User: The target is superoxide dismutase from Alphaproteobacteria, possibly one domain of it: MKVFVIATRNPNKPAEDFAPLMDPEADYALKLYKDGFIREIYSRTDGKGALCVVESENESSALEKLSELPLAKAGLLSFEVYGTSAYRGMIRGI

The starting binder is an antibody Fv: VH: QITLKESGPTLVKPTQTLTLTCTVSGFSADDYSVHWIRQPPGKALEWLGVIYSGYIKVYNAAFMSRLTITKDNSKNQVVLTMNNMDPVDTATYYCARRIKDDVALAYWGQGTLVTVSS VL: DIQMTQSPSSLSASVGDRVTITCKASQDISKNLAWYQQKPGKAPKLLIYDASKRATGVPDRFSGSGYGTDFTFTISSLQPEDIATYFCQQYSSSTLTFGQGTKLEIK

Where do they meet?

Reply: Every structure and binding outcome here is predicted rather than measured. Numbering runs sequentially along each chain; binder residues carry VH or VL, and the rest are the target's.

VL meets the target's loop residues Glu57 and Asn58, then helical Glu59 and Ser60. VH covers Ser60, Ser61, Leu63, Glu64 and Ser67 along that helix, with a salt bridge from VH Arg98 to Glu64, and reaches Lys73 and Phe79.

User: Does mutating VH isoleucine 56 to methionine reduce binding?

Reply: No, predicted binding holds. This CDR-H2 side chain keeps its contact with Phe79 and trades Ser67 for Leu63. Either hydrophobic residue seems to suit the patch, and the starting design remains the incumbent.

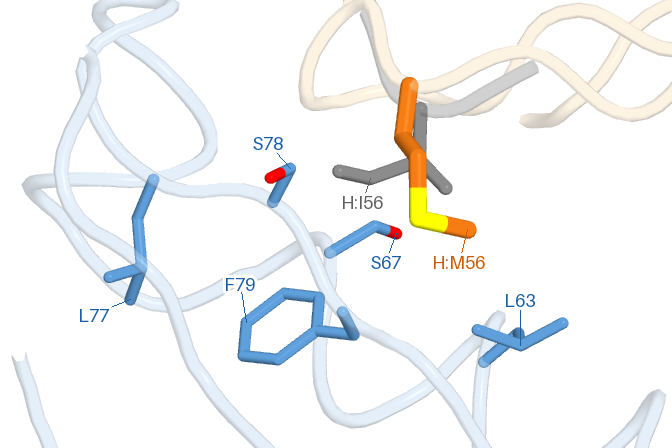
VH isoleucine 56 to methionine beside Leu63, Ser67 and Phe79, with the old side chain gray, the new one orange and target residues blue. Each close-up shows one of several predicted models, with close polar atoms joined by dashes; some don't hold up in repeat predictions, and the text doesn't count them.

User: What is the expected outcome of VL leucine 96 to histidine?

Reply: Probably unchanged binding. Leucine in CDR-L3 only grazes Ser60, while histidine hydrogen-bonds to it. The bond may merely repay the cost of taking polar groups out of water. The mutation is not kept.

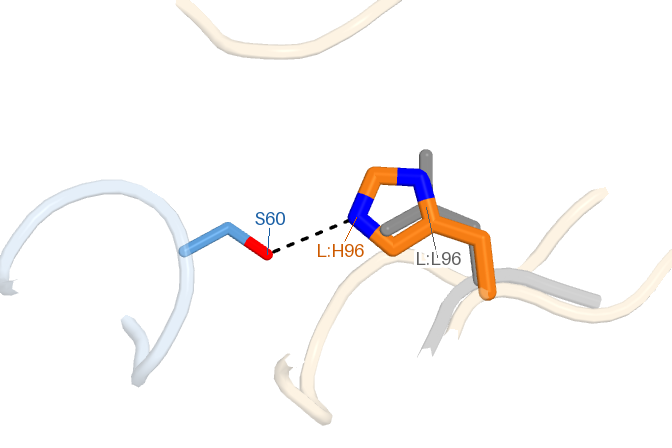
VL leucine 96 to histidine beside Ser60.

User: Sort VH serine 53 to glutamine with VL asparagine 32 to tyrosine: stronger binder, weaker binder or no change?

Reply: A far weaker binder, by prediction. Glutamine turns a marginal CDR-H2 contact into hydrogen bonds with Ser67 and the Glu64 backbone. In CDR-L1, tyrosine lies against Glu57 and Asn58 and bonds to Glu57, but gives up asparagine's bonds to Asn58 and the Glu57 backbone. The salt bridge from VL Lys31 to Glu57 also goes. Either mutation could be responsible, and both are dropped.

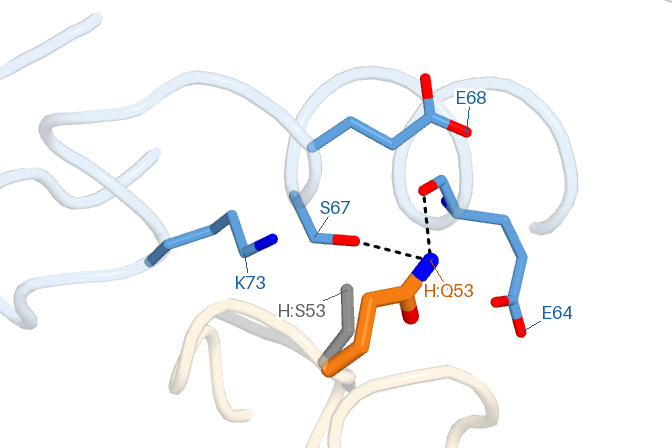
VH serine 53 to glutamine near Glu64 and Ser67.

User: Does VH serine 53 to leucine weaken or strengthen the association?

Reply: It is predicted to do neither. Leucine rests against Ser67, which serine hardly reaches, while the backbone bond from VH Asp30 to Lys73 disappears. Gain and loss may cancel, and the incumbent stays.

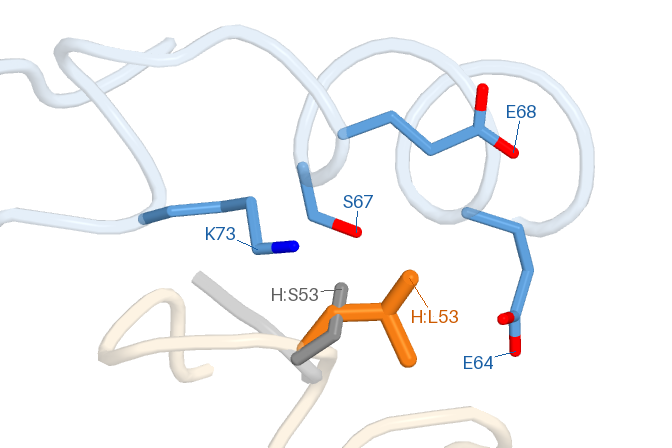
VH serine 53 to leucine near Ser67 and Lys73.

User: Say what VH tyrosine 52 to asparagine does to the interaction.

Reply: It greatly loosens the predicted interaction. The CDR-H2 tyrosine lies across Leu63, Glu64 and Ser67, and losing that cover may be costly. The variant cannot be placed reliably, so its contacts are unknown. Tyrosine stays.

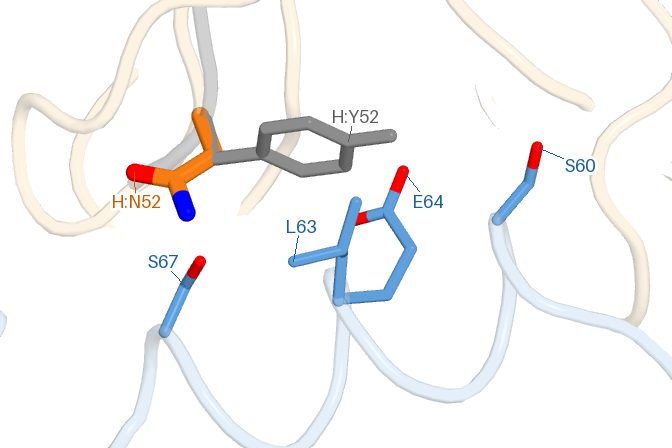
VH tyrosine 52 to asparagine, overlaid on the incumbent's pose near Leu63, Glu64 and Ser67.

User: Does VH tyrosine 52 to aspartate reduce binding?

Reply: Yes, predicted binding falls sharply. Aspartate removes the ring and could bring a negative charge near Glu64, though the pose is again too uncertain to confirm this. The starting design remains the incumbent.

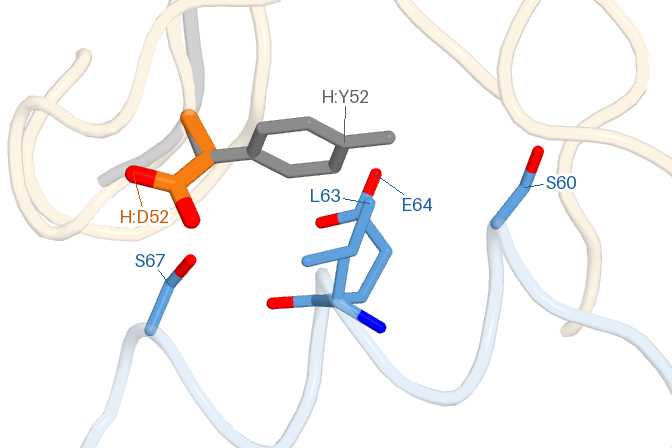
VH tyrosine 52 to aspartate, overlaid on the incumbent's pose near Leu63, Glu64 and Ser67.

User: What should we expect from VL serine 92 to tyrosine with VL serine 94 to lysine?

Reply: Probably improved binding. Both CDR-L3 positions keep their backbone hydrogen bonds to Glu59. Tyrosine adds packing against Met1, and lysine against Leu63, presumably through its long hydrocarbon stem. Larger side chains seem to cover more surface without disturbing the backbone. Neither can be credited alone, and the pair enters the new incumbent.

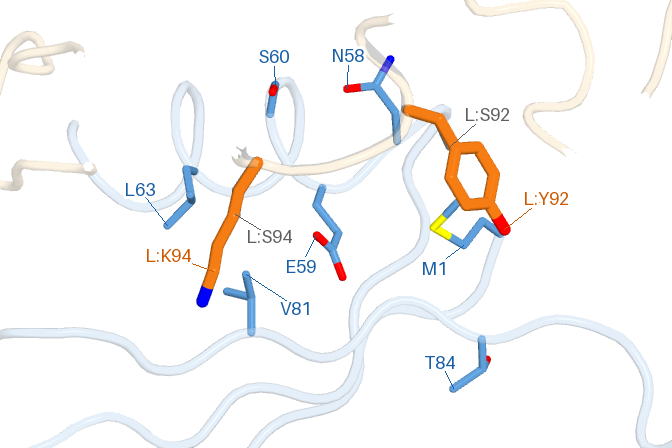
VL serine 92 to tyrosine and serine 94 to lysine near Met1, Glu59 and Leu63.

User: Is VH serine 33 to histidine a stronger binder, a weaker one or no change?

Reply: A weaker binder, as modelled. Histidine preserves this CDR-H1 position's hydrogen bond to Glu64 and adds packing there. However, VH Asp30 and VH Tyr55 lose contacts with Lys73, the latter now meeting Ala74, and VH Val103 leaves Ser61. The extra bulk may displace its neighbours, so serine stays.

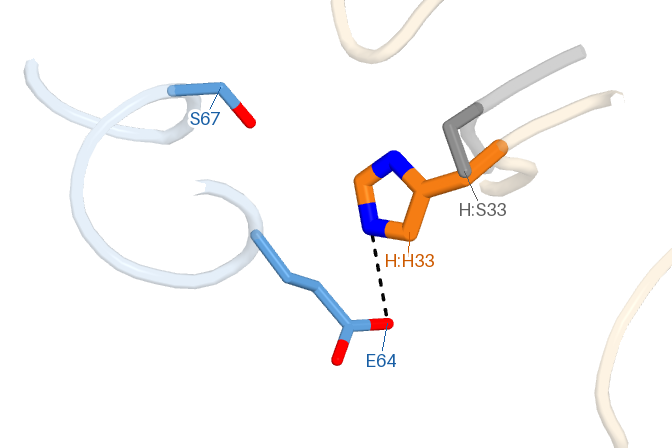
VH serine 33 to histidine beside Glu64 and Ser67.

User: Does VL asparagine 32 to tyrosine with VL tyrosine 92 to threonine weaken or strengthen the association?

Reply: It weakens the predicted association severely. VL Tyr32 keeps the bond to the Glu57 backbone but loses the one to Asn58. VL Thr92 keeps its backbone bond to Glu59 but gives up Met1. Both designs containing VL Tyr32 fare badly, which suggests asparagine matters, although neither isolates it. The incumbent stands.

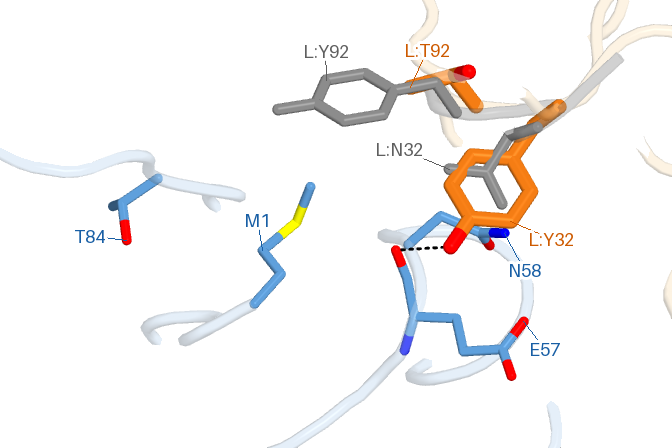
VL asparagine 32 to tyrosine and tyrosine 92 to threonine near Met1, Glu57 and Asn58.

User: What does VL serine 30 to aspartate with VL lysine 94 to valine do to the interaction?

Reply: It loosens the computed interaction. VL position 30 has no stable target contact before or after. Valine retains lysine's contacts and adds packing against Glu59, while VH Tyr55 leaves Lys73. The contacts explain little, but both mutations make VL more negative near acidic Glu57 and Glu59, which may hurt. Neither is kept.

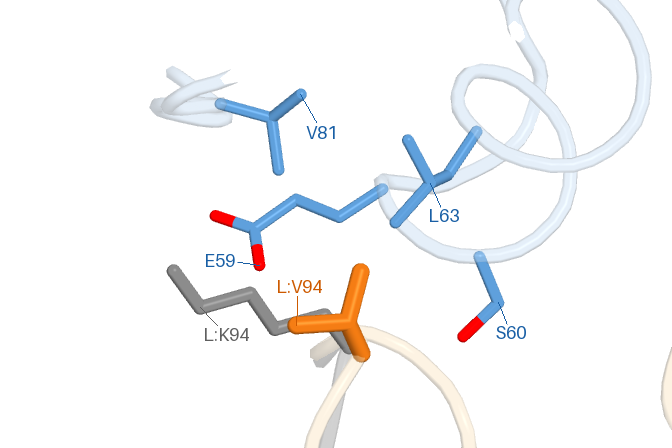
VL lysine 94 to valine near Glu59 and Leu63.

User: Does VH aspartate 30 to glutamate reduce binding?

Reply: No, binding is expected to hold. This CDR-H1 position keeps its backbone hydrogen bond to Lys73, so a longer side chain of the same charge plausibly matters little. The incumbent is unchanged.

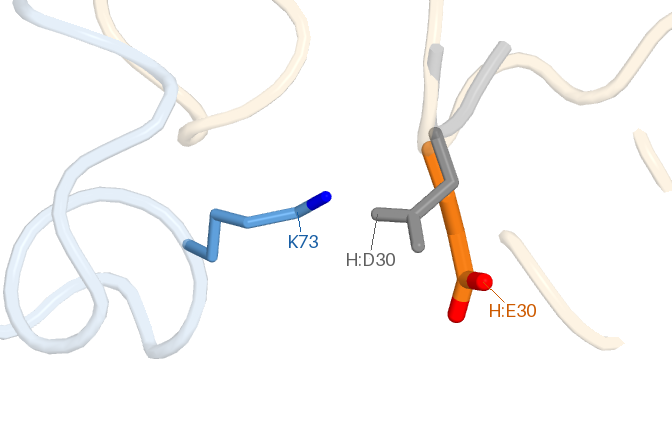
VH aspartate 30 to glutamate beside Lys73.

User: What is the expected outcome of VH tyrosine 52 to threonine?

Reply: Improved binding is predicted. Threonine exchanges the ring's packing against Leu63 and Glu64 for a hydrogen bond to Ser67. The VH Gly54 backbone also bonds to Ser67, VH Ile56 moves from Ser67 to Leu63, and VH Asp31 forms a salt bridge with Lys73, though contacts with Ser61 and the Glu57 backbone are lost.

Since asparagine and aspartate fare badly here, smallness alone cannot explain it. Threonine's branched shape and hydroxyl may let the loop settle against the helix. This design becomes the incumbent.

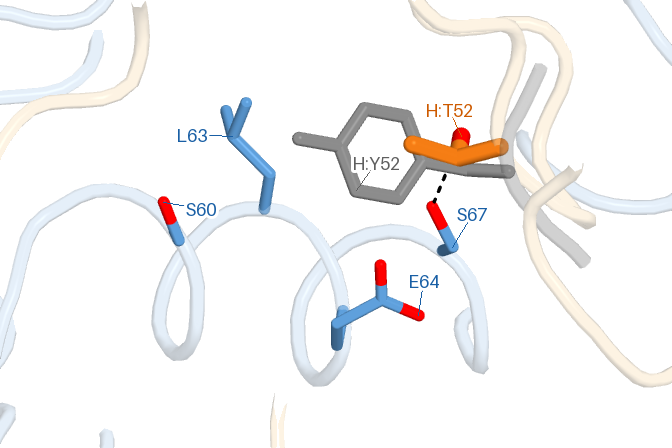
VH tyrosine 52 to threonine near Leu63, Glu64 and Ser67.

User: Sort VH tyrosine 55 to tryptophan: stronger binder, weaker binder or no change?

Reply: A stronger binder, by prediction. Tyrosine in CDR-H2 rests against Lys73 and Gly75. Tryptophan keeps the Gly75 contact and hydrogen-bonds to the Lys73 backbone. Glycine leaves the backbone exposed, which probably suits a broad ring carrying a hydrogen-bond donor. The mutation is carried forward.

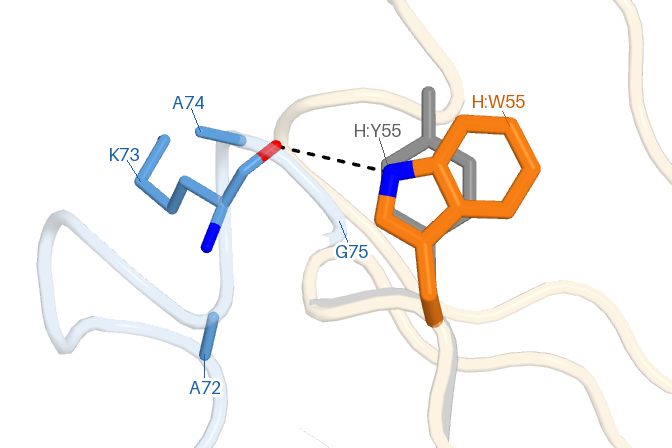
VH tyrosine 55 to tryptophan near Lys73, Ala74 and Gly75.

User: Does VH alanine 29 to leucine with VL leucine 96 to arginine weaken or strengthen the association?

Reply: It strengthens the modelled association. VH position 29 makes no lasting target contact in either form, and VL position 96 still only brushes Ser60, so their contacts do not explain the gain. VL Asn32 does regain its bond to the Glu57 backbone. Loop support from leucine or arginine's attraction to an acidic site might contribute. Both join the incumbent.

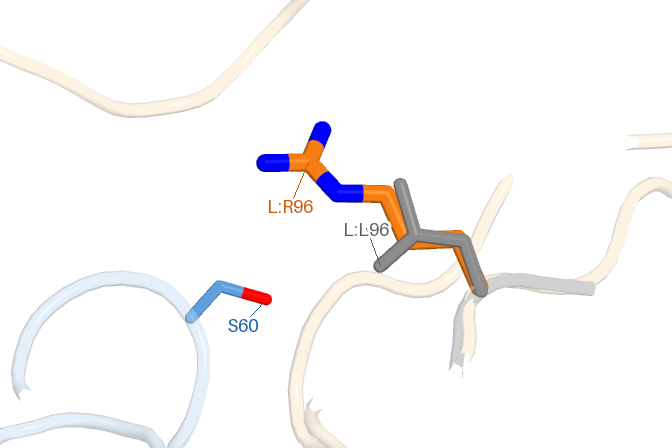
VL leucine 96 to arginine beside Ser60.

User: Say what VH threonine 52 to glutamate with VH serine 53 to threonine does to the interaction.

Reply: It is predicted to loosen it greatly. Glutamate loses the hydrogen bond to Ser67 and sits close to the similarly charged Glu64. VH Thr53 gains a bond to the Ser67 backbone, but VH Gly54 loses its bond to that residue. Repulsion is a likely cause, though the mutations are not separated. Both are dropped.

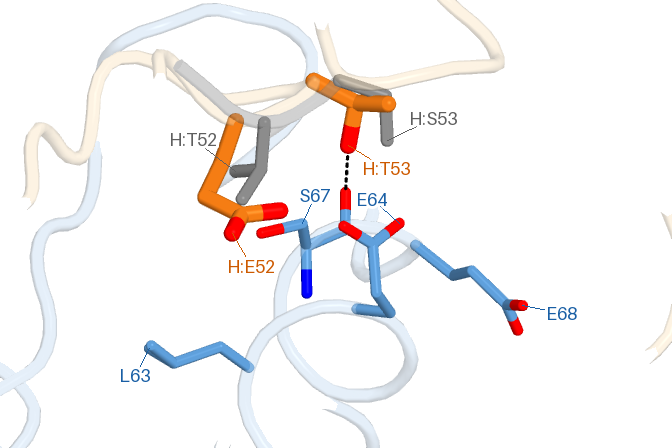
VH threonine 52 to glutamate and serine 53 to threonine near Glu64 and Ser67.

User: Does VH serine 53 to arginine with VH valine 58 to isoleucine reduce binding?

Reply: Yes, it reduces predicted binding. Glancing contacts become closer ones, arginine with Ser67 and isoleucine with Leu63. But arginine brings positive charge near Lys73, whose salt bridge with VH Asp31 disappears, as does the bond from VH Gly54 to Ser67. Those losses probably outweigh the packing, and the incumbent stays.

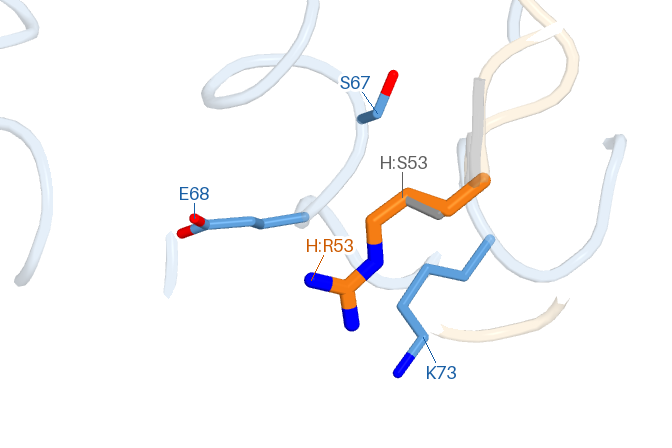
VH serine 53 to arginine near Ser67, Glu68 and Lys73.

User: Which design is best overall?

Reply: The incumbent carrying VH Leu29, Thr52 and Trp55 with VL Tyr92, Lys94 and Arg96: VH: QITLKESGPTLVKPTQTLTLTCTVSGFSLDDYSVHWIRQPPGKALEWLGVITSGWIKVYNAAFMSRLTITKDNSKNQVVLTMNNMDPVDTATYYCARRIKDDVALAYWGQGTLVTVSS VL: DIQMTQSPSSLSASVGDRVTITCKASQDISKNLAWYQQKPGKAPKLLIYDASKRATGVPDRFSGSGYGTDFTFTISSLQPEDIATYFCQQYYSKTRTFGQGTKLEIK

It is predicted to bind far better than the start, with a confidently modelled interface.

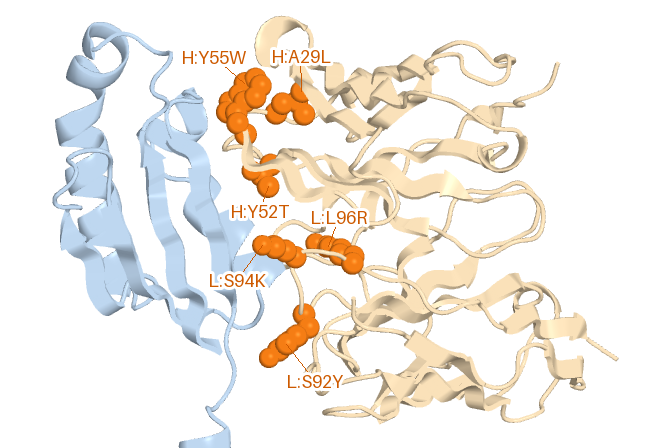
The final complex, with the target pale blue, the binder pale orange and the mutated side chains as orange spheres.

User: What does this target want from a binder?

Reply: Along the helix, the predictions favor small VH Ser33 and positive VH Arg98 at Glu64, with VH Thr52 and the VH Gly54 backbone bonding to Ser67. Nearby they favor a hydrophobic residue at VH 56 against Leu63 and Phe79, tryptophan at VH 55 over Gly75, and acidic VH Asp31 facing Lys73.

On VL, they favor keeping Asn32's hydrogen bonds to the target's Glu57 and Asn58, and the CDR-L3 backbone bonds to Glu59 and Ser60. Aromatic VL Tyr92 at Met1 and long VL Lys94, which ends up bonding to the Val81 backbone, are supported only as a pair, as are VH Leu29 and VL Arg96.

They disfavor asparagine or an acid at VH 52 and histidine at VH 33. Paired mutations also caution against arginine at VH 53, tyrosine at VL 32 and added negative charge on VL. An extra contact often fails to help when established ones are lost around it.